# Substitutions in a minibinder against a PEP-utilising enzyme mobile domain-containing protein

Target sequence: MTERKILSGIAASQGTTQGRARILNSGDDTKNFSNGDILVAVLTDPTMVGAMIKTAAIITDIGGITSHPAILSREMGIPCVVNTKDATAIIKNGDLIKVDGTKGEVYVLD

Starting binder sequence: SRRRREVIRALRIISRAYADDPGMSRVTREFRRHGVRMARHFPRLAQRWLDQFLEALSRNDRALARRLAEEAGRAAREAARTGRGGDDQ

Modelled complex:
């Protein structure tokens, strides 16, 4: 298994984890989000709460250190990288990814 | 128990996720309050409440979510009357 850095952003919540990526849009059904998946979105909103409960990390295209995903991830104690610009365009559903919330980096594992 | 802890964690996440939503912040906060009390004694029942509430939220069904929170509140008021002894039920 090799890791390749694919994204950088703001280190919004420290820690490192890996899991399968799930890209969500506002209002998407979250019932099929598996425990330990990694939530990838343009920005999070409350309709994603079903996924937030299960997610091992959060990655967003936009947002800052005080954005909704940043605040929530710190309270939940999970890694978070925001302001990656284009995570939702680069990451595909099901990709095995590593999220380094301490360094603000995202890797694909293959 | 592990179920108790997981239910309480989920209720806190829900309340925080909706904290700035003017139509749902009170609803989710009240549901958390009743759900936490239920989870302390009846974690399986609290889990069922949580699952129903999450389903309503995931569909953005605010009317159903409100009704579920009201049902939880009604159950809490009924338990309080029974716990005082001497009234009905």
């Amino acid at each position: 298994m090799t890791e390749r850095k694919i994204l950088s952003g703001i280190a919004a919540s420290q820690g490192t984890t890996q899991g399968r990526a799930r890209i969500l849009n506002s209002g998407d059904d979250t019932k099929n989000f598996s425990n330990g998946d990694i939530l990838v979105a343009v920005l999070t909103d409350p309709t994603m709460v079903g996924a937030m409960i299960k997610t091992a990390a959060i990655i967003t295209d936009i947002g800052g250190i005080t954005s909704h995903p940043a605040i929530l991830s710190r309270e939940m104690g999970i890694p978070c990288v925001v302001n990656t610009k284009d995570a939702t365009a680069i990451i595909k559903n099901g990709d095995l990814i590593k999220v380094d919330g301490t360094k603000g980096e995202v890797y694909v594992l293959d | 128990s592990r179920r108790r802890r997981e239910v309480i964690r989920a209720l806190r996440i829900i309340s925080r996720a909706y904290a700035d939503d003017p139509g749902m912040s009170r609803v989710t906060r009240e549901f958390r309050r009743h759900g936490v009390r239920m989870a302390r004694h009846f974690p399986r029942l609290a889990q069922r409440w949580l699952d129903q509430f999450l389903e309503a939220l995931s569909r953005n069904d605010r009317a159903l979510a409100r009704r579920l929170a009201e049902e939880a509140g009604r159950a809490a008021r009924e338990a309080a009357r029974t716990g005082r002894g001497g009234d009905d039920q």

The target, a PEP-utilising enzyme mobile domain-containing protein, presented a largely nonpolar site. Its helical residues Val49, Ile53, Leu72 and Met76 formed the hydrophobic surface, with polar His68 and Glu75 alongside and Pro46 and Thr47 in a neighbouring loop.

The 89-residue binder met this site mainly through helix 1. Binder Ile13, Ile14, Ala17 and Tyr18 covered nonpolar groups, while Arg16 formed a salt bridge with target Glu75. Binder Arg9 hydrogen-bonded to the backbone of target Ile53, and the backbone of binder Ala17 to target His68. From helix 3, Leu54 and Leu57 rested on target Ile53 and Val49, respectively.

All structures and changes in binding described here were predicted, not measured. Each mutant was made from the working design, the best one up to that point, and compared with it.

## Ala10Leu

Ala10Leu, in binder helix 1, weakened the modelled interaction. The alanine had only grazed target Ile53, and with leucine the binder could not be placed reliably on the target. A light contact does not always mean there is space to fill, and leucine may have been too large for the gap.

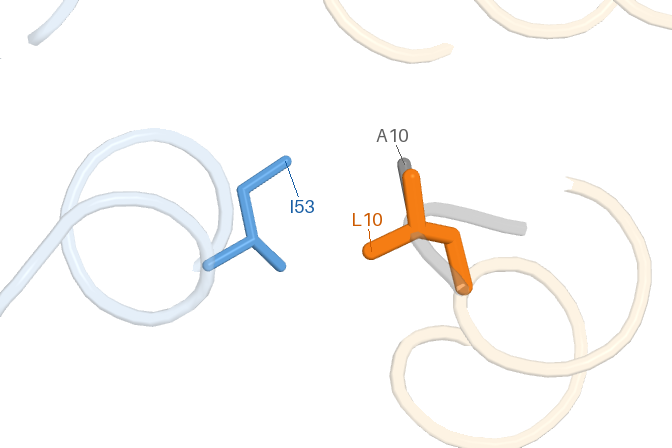
Ala10Leu beside target Ile53, with the old side chain in gray, the new one in orange and the target in blue. Here and below, any dashes link polar atoms that lie close in one sampled model; only those that persist from model to model count as bonds in the text.

## Ala10Phe

The Ala10Phe mutant was also a poorer predicted binder than the starting design. An aromatic ring replaced the methyl group next to target Ile53, and no dependable binding arrangement emerged. Leucine and phenylalanine both suit an isoleucine partner chemically, so size was the likelier problem.

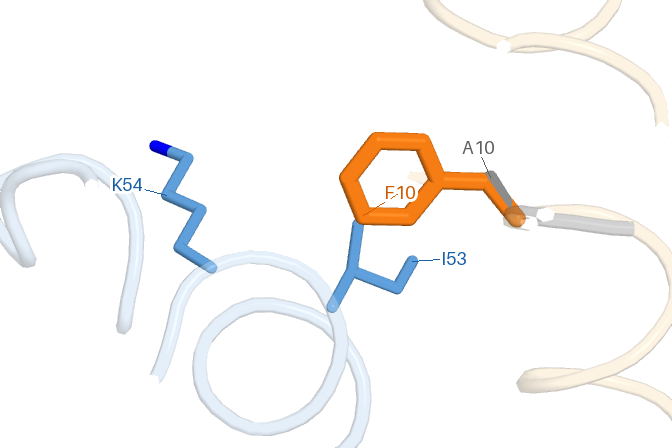
Ala10Phe laid onto the earlier design's pose, with target Ile53 and Lys54.

## Ile13Ala

With Ile13Ala, about one turn further along helix 1, the binder was predicted to bind more weakly. The isoleucine had lain against target Ile53 and Met76, whereas the mutant's position on the target was uncertain. Alanine was probably too short to span these residues and shield them from water.

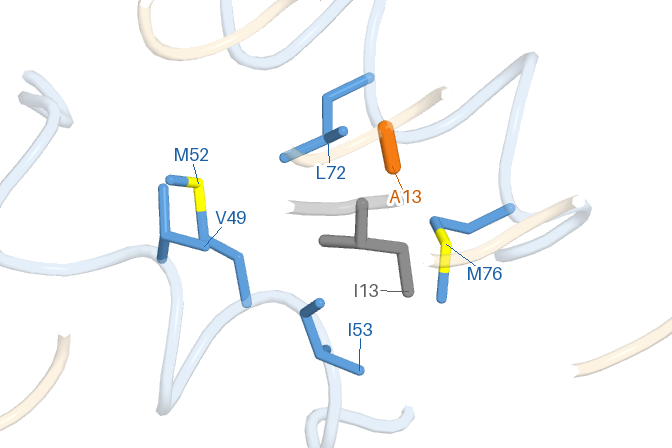
Ile13Ala among target Val49, Met52, Ile53, Leu72 and Met76.

## Leu54Phe

In helix 3, Leu54Phe gave a poorer predicted binder, so the starting sequence remained the working design. Leucine had packed against target Ile53, but the phenylalanine mutant had no well-defined complex. Its rigid ring may have needed more room than this part of the interface offered.

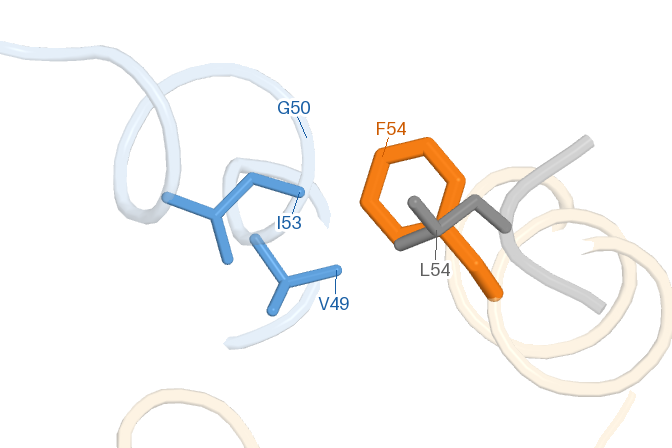
Leu54Phe facing target Val49, Gly50 and Ile53.

## Tyr18Trp

Tyr18Trp, in helix 1, made the modelled interaction much stronger and was carried forward. Tyrosine had hydrogen-bonded to the backbone of target Pro46 and leaned on Pro46 and Val49. Tryptophan kept both the hydrogen bond and the packing at Pro46, and lay against target Thr47 in place of Val49.

Like the tyrosine hydroxyl, the NH of tryptophan's indole ring can donate a hydrogen bond to a backbone carbonyl. The broader ring plausibly covered the target loop better while preserving that polar anchor.

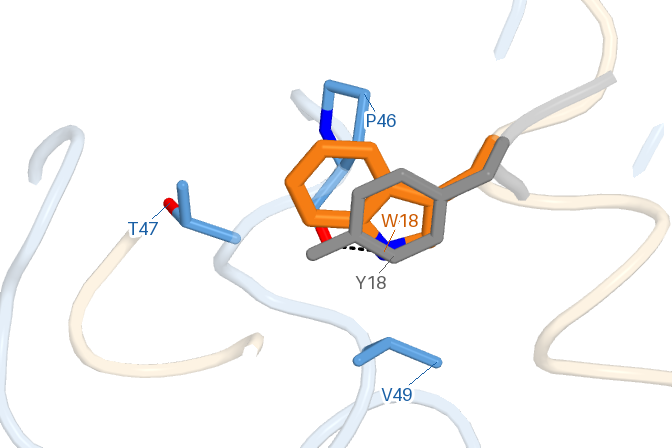
Tyr18Trp with target Pro46, Thr47 and Val49.

## Ser58Lys

The Ser58Lys mutant was predicted to bind far more weakly than the new working design. In helix 3, the serine had brushed target Gly27, Thr30, Thr47 and Gly50; with lysine, the binder found no convincing placement. Those close neighbours suggested a confined spot, where a long, charged side chain would struggle to fit or stay hydrated.

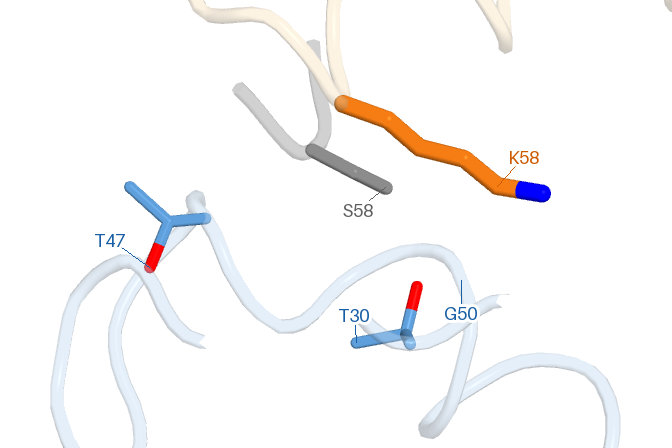
Ser58Lys near target Thr30, Thr47 and Gly50.

## Ile14Thr

Ile14Thr, in helix 1, produced a better predicted binder and joined Tyr18Trp in the working design. Just before the substitution, isoleucine packed against target Val49, and threonine did the same afterwards. Threonine shares isoleucine's branching at the beta carbon but is smaller and carries a hydroxyl. No new hydrogen bond to the target appeared, and the contacts did not explain the gain.

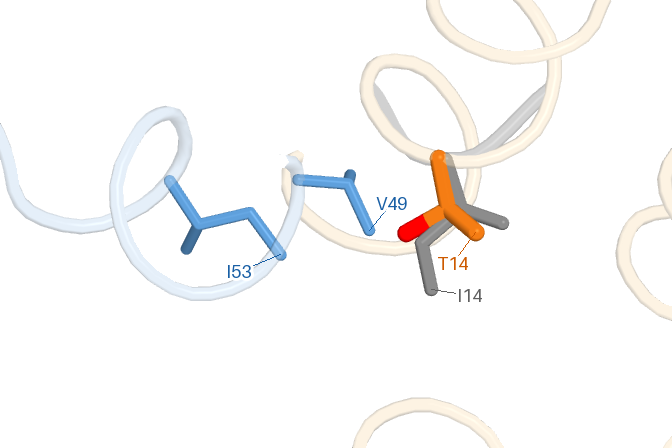
Ile14Thr next to target Val49 and Ile53.

## Leu57His

The modelled interaction became much weaker with Leu57His. This helix 3 leucine had supplied a hydrophobic contact with target Val49, and the mutant complex could not be modelled with confidence. Histidine's flat, polar ring was probably a poor match for valine, whose side chain offers its nitrogens no hydrogen-bond partner.

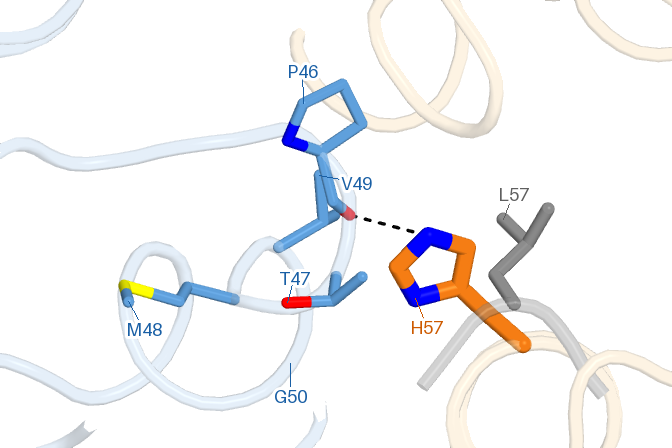
Leu57His with target Pro46, Thr47, Met48, Val49 and Gly50.

## Leu64Ala

Leu64Ala left predicted binding about the same and was not kept. Neither residue at this helix 4 position made a lasting contact with the target, which probably explained why shortening the side chain mattered so little.

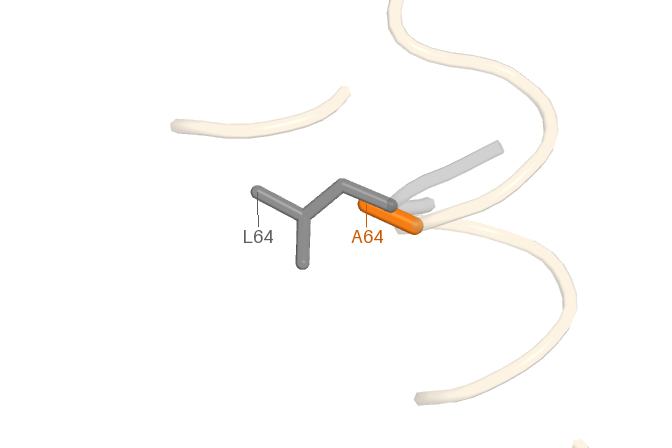
Leu64Ala, with no target residue close enough to be drawn.

## Asn60Met

Asn60Met, in the binder loop after helix 3, yielded a far poorer predicted binder. In the working design the asparagine sat against target Thr47, while methionine left the binding arrangement unresolved. A compact, polar amide may have suited this meeting of loops better than a longer, nonpolar chain. Asparagine also adopts turn conformations that are costly for most other residues.

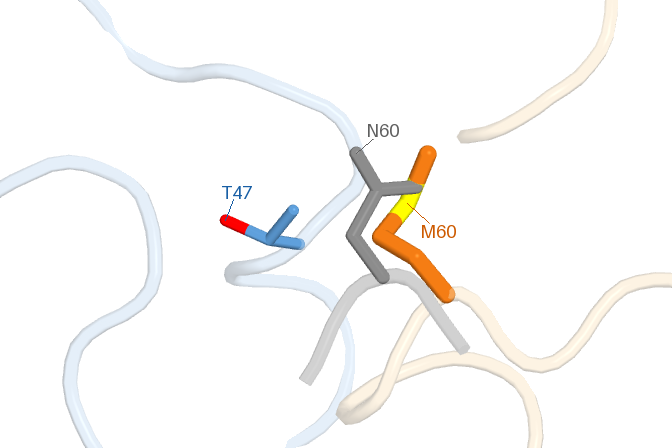
Asn60Met beside target Thr47.

## Ile13Met

With Ile13Met, the binder was predicted to bind much more weakly. Isoleucine had still been bridging target Ile53 and Met76, and the mutant gave no trustworthy picture of the interface. Methionine is hydrophobic and similar in volume, but unbranched and more flexible, so shape seemed to matter here as well as nonpolar character.

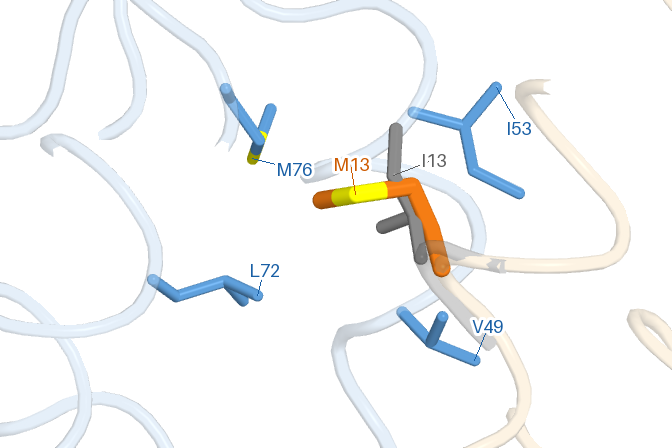
Ile13Met laid onto the earlier design's pose, with target Val49, Ile53, Leu72 and Met76.

## Ala65Ser

The modelled interaction was essentially unchanged by Ala65Ser, and the working design kept its alanine. Like its neighbour in helix 4, position 65 had no consistent contact with the target before or after substitution. The added hydroxyl apparently had nothing at the interface to help or disturb.

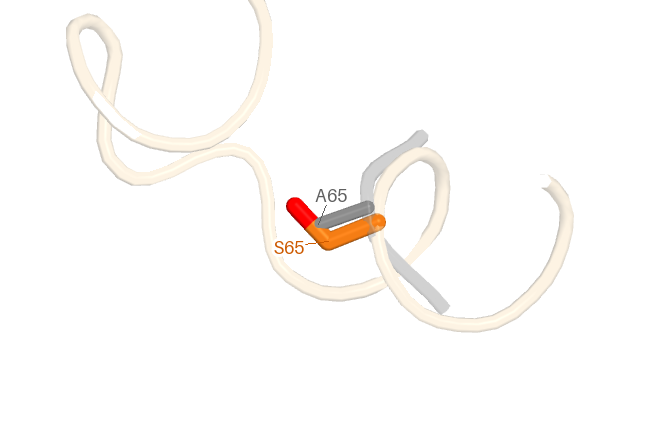
Ala65Ser, with no target residue near enough to appear.

## Arg16Lys

Arg16Lys, in helix 1, made little difference to predicted binding and was not carried forward. Arginine had rested on target Leu72 and formed a salt bridge with Glu75. Lysine lay against both but lacked the salt bridge, and elsewhere binder Leu54 lost a contact with target Val49. The ion pair may have contributed little overall, as often happens when water competes for both charges.

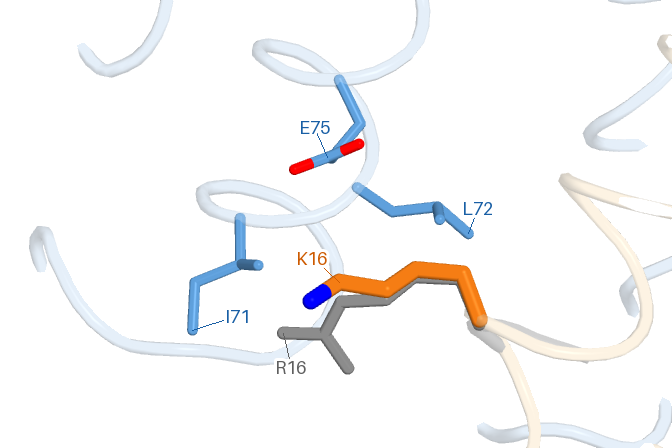
Arg16Lys with target Ile71, Leu72 and Glu75.

## Leu54Val

The Leu54Val mutant was predicted to bind more tightly and became the working design. Leucine had pressed against target Val49 and Ile53, whereas the shorter valine only skimmed Val49, Gly50 and Ile53. Meanwhile, binder Ile13 gained a contact with target Met52.

Less bulk on helix 3 may have let helix 1 settle more closely onto the hydrophobic surface. That reading also fitted Leu54Phe, where more bulk had weakened the modelled interaction. A substitution can reduce its own contacts and still help the interface as a whole.

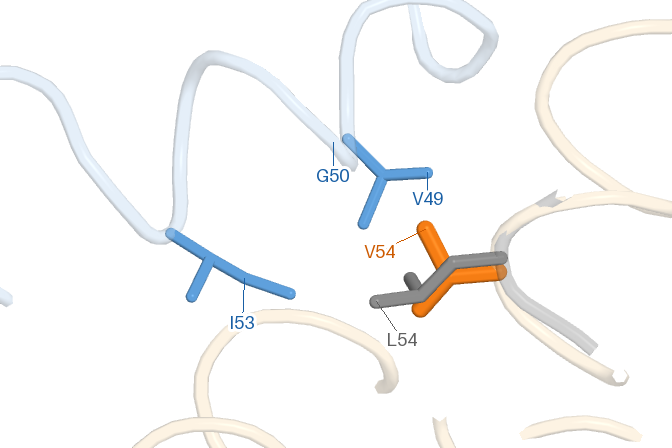
Leu54Val facing target Val49, Gly50 and Ile53.

## Ile13Phe

Ile13Phe greatly weakened the modelled interaction. By now the isoleucine was nestled against target Met52, Ile53 and Met76, and with phenylalanine the binder had no reliable placement. Smaller, more flexible and larger replacements had all lowered predicted binding, which suggested a close fit to isoleucine's branched shape.

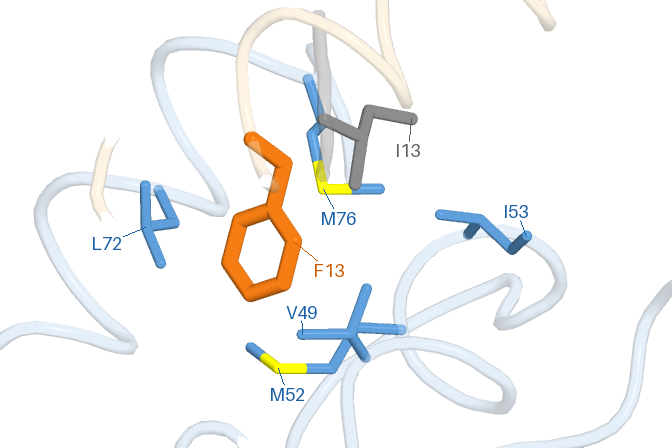
Ile13Phe among target Val49, Met52, Ile53, Leu72 and Met76.

## Glu55Asp

With Glu55Asp in helix 3, the binder was predicted to bind about as tightly as before, and glutamate was retained. Both acids formed a salt bridge with target Lys31. The flexible lysine could presumably reach the carboxylate even on a side chain one methylene shorter.

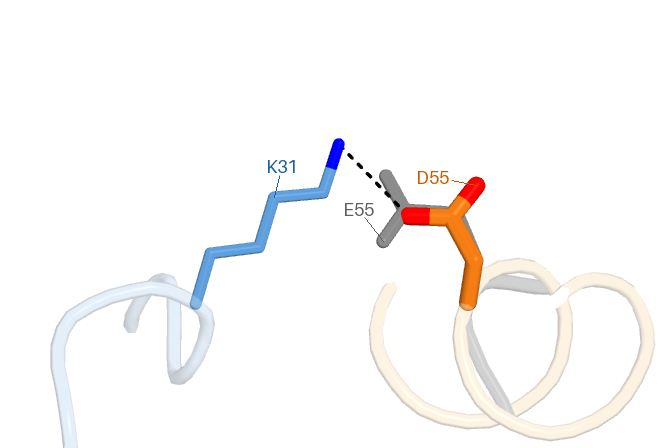
Glu55Asp beside target Lys31.

## Arg16Ala

Arg16Ala gave a comparable predicted binder, leaving the working design as it was. Arginine had packed along target Leu72 and Glu75 and paired with the latter's charge, while alanine made only glancing contact with them. Together with Arg16Lys, this implied that the arginine added little despite its conspicuous contacts.

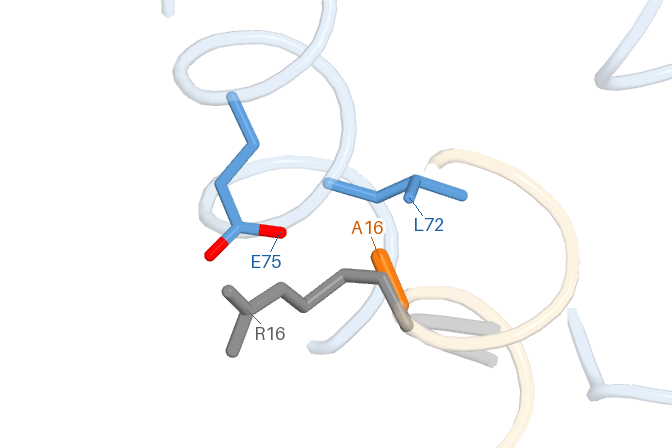
Arg16Ala with target Leu72 and Glu75.

## Asn60Tyr

The Asn60Tyr mutant was predicted to bind far more weakly. Asparagine had lain against target Thr47, but the tyrosine complex was too uncertain for contacts to be assigned. As with methionine, the larger side chain may have crowded the target loop or disturbed the binder's own.

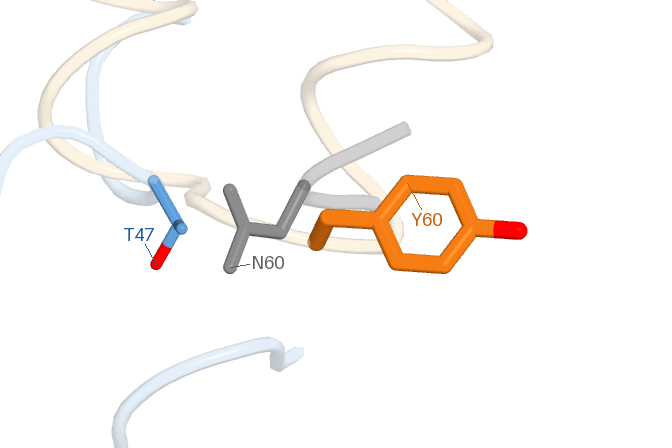
Asn60Tyr laid onto the earlier design's pose, with target Thr47.

## The final design: Ile14Thr, Tyr18Trp and Leu54Val

The best design overall carried Ile14Thr, Tyr18Trp and Leu54Val. It was a far better predicted binder than the starting design, and its interface was modelled with confidence.

Final binder sequence: SRRRREVIRALRITSRAWADDPGMSRVTREFRRHGVRMARHFPRLAQRWLDQFVEALSRNDRALARRLAEEAGRAAREAARTGRGGDDQ

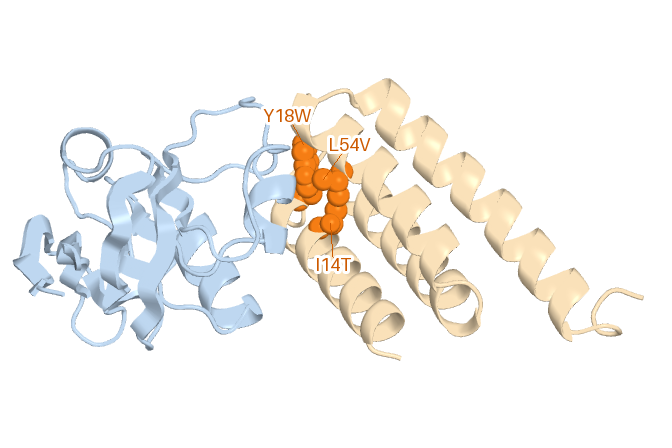
The whole final complex, with the target in pale blue, the binder in pale orange and the side chains that differ from the start as orange spheres.

## What this target wants from a binder

The predictions favored a closely fitted helix 1 over the target's hydrophobic surface. Binder position 13 did best with isoleucine, against target Met52, Ile53 and Met76. At position 18, tryptophan covered target Pro46 and Thr47 and hydrogen-bonded to the loop's backbone. Threonine was preferred to isoleucine at position 14, beside target Val49. Binder Ala17 also met Val49 and kept its backbone hydrogen bond to target His68, though it was never varied.

Around this core, the predictions favored compact binder side chains: alanine at 10, valine at 54, serine at 58 and asparagine at 60. Nonpolar leucine was preferred to histidine at 57, and either acid served at 55, opposite target Lys31. Binder positions 16, 64 and 65 tolerated the substitutions tried. The changes to avoid, according to the models, were added bulk at 10, 54, 58 or 60, a polar ring at 57, and a differently shaped side chain at 13, even a hydrophobic one.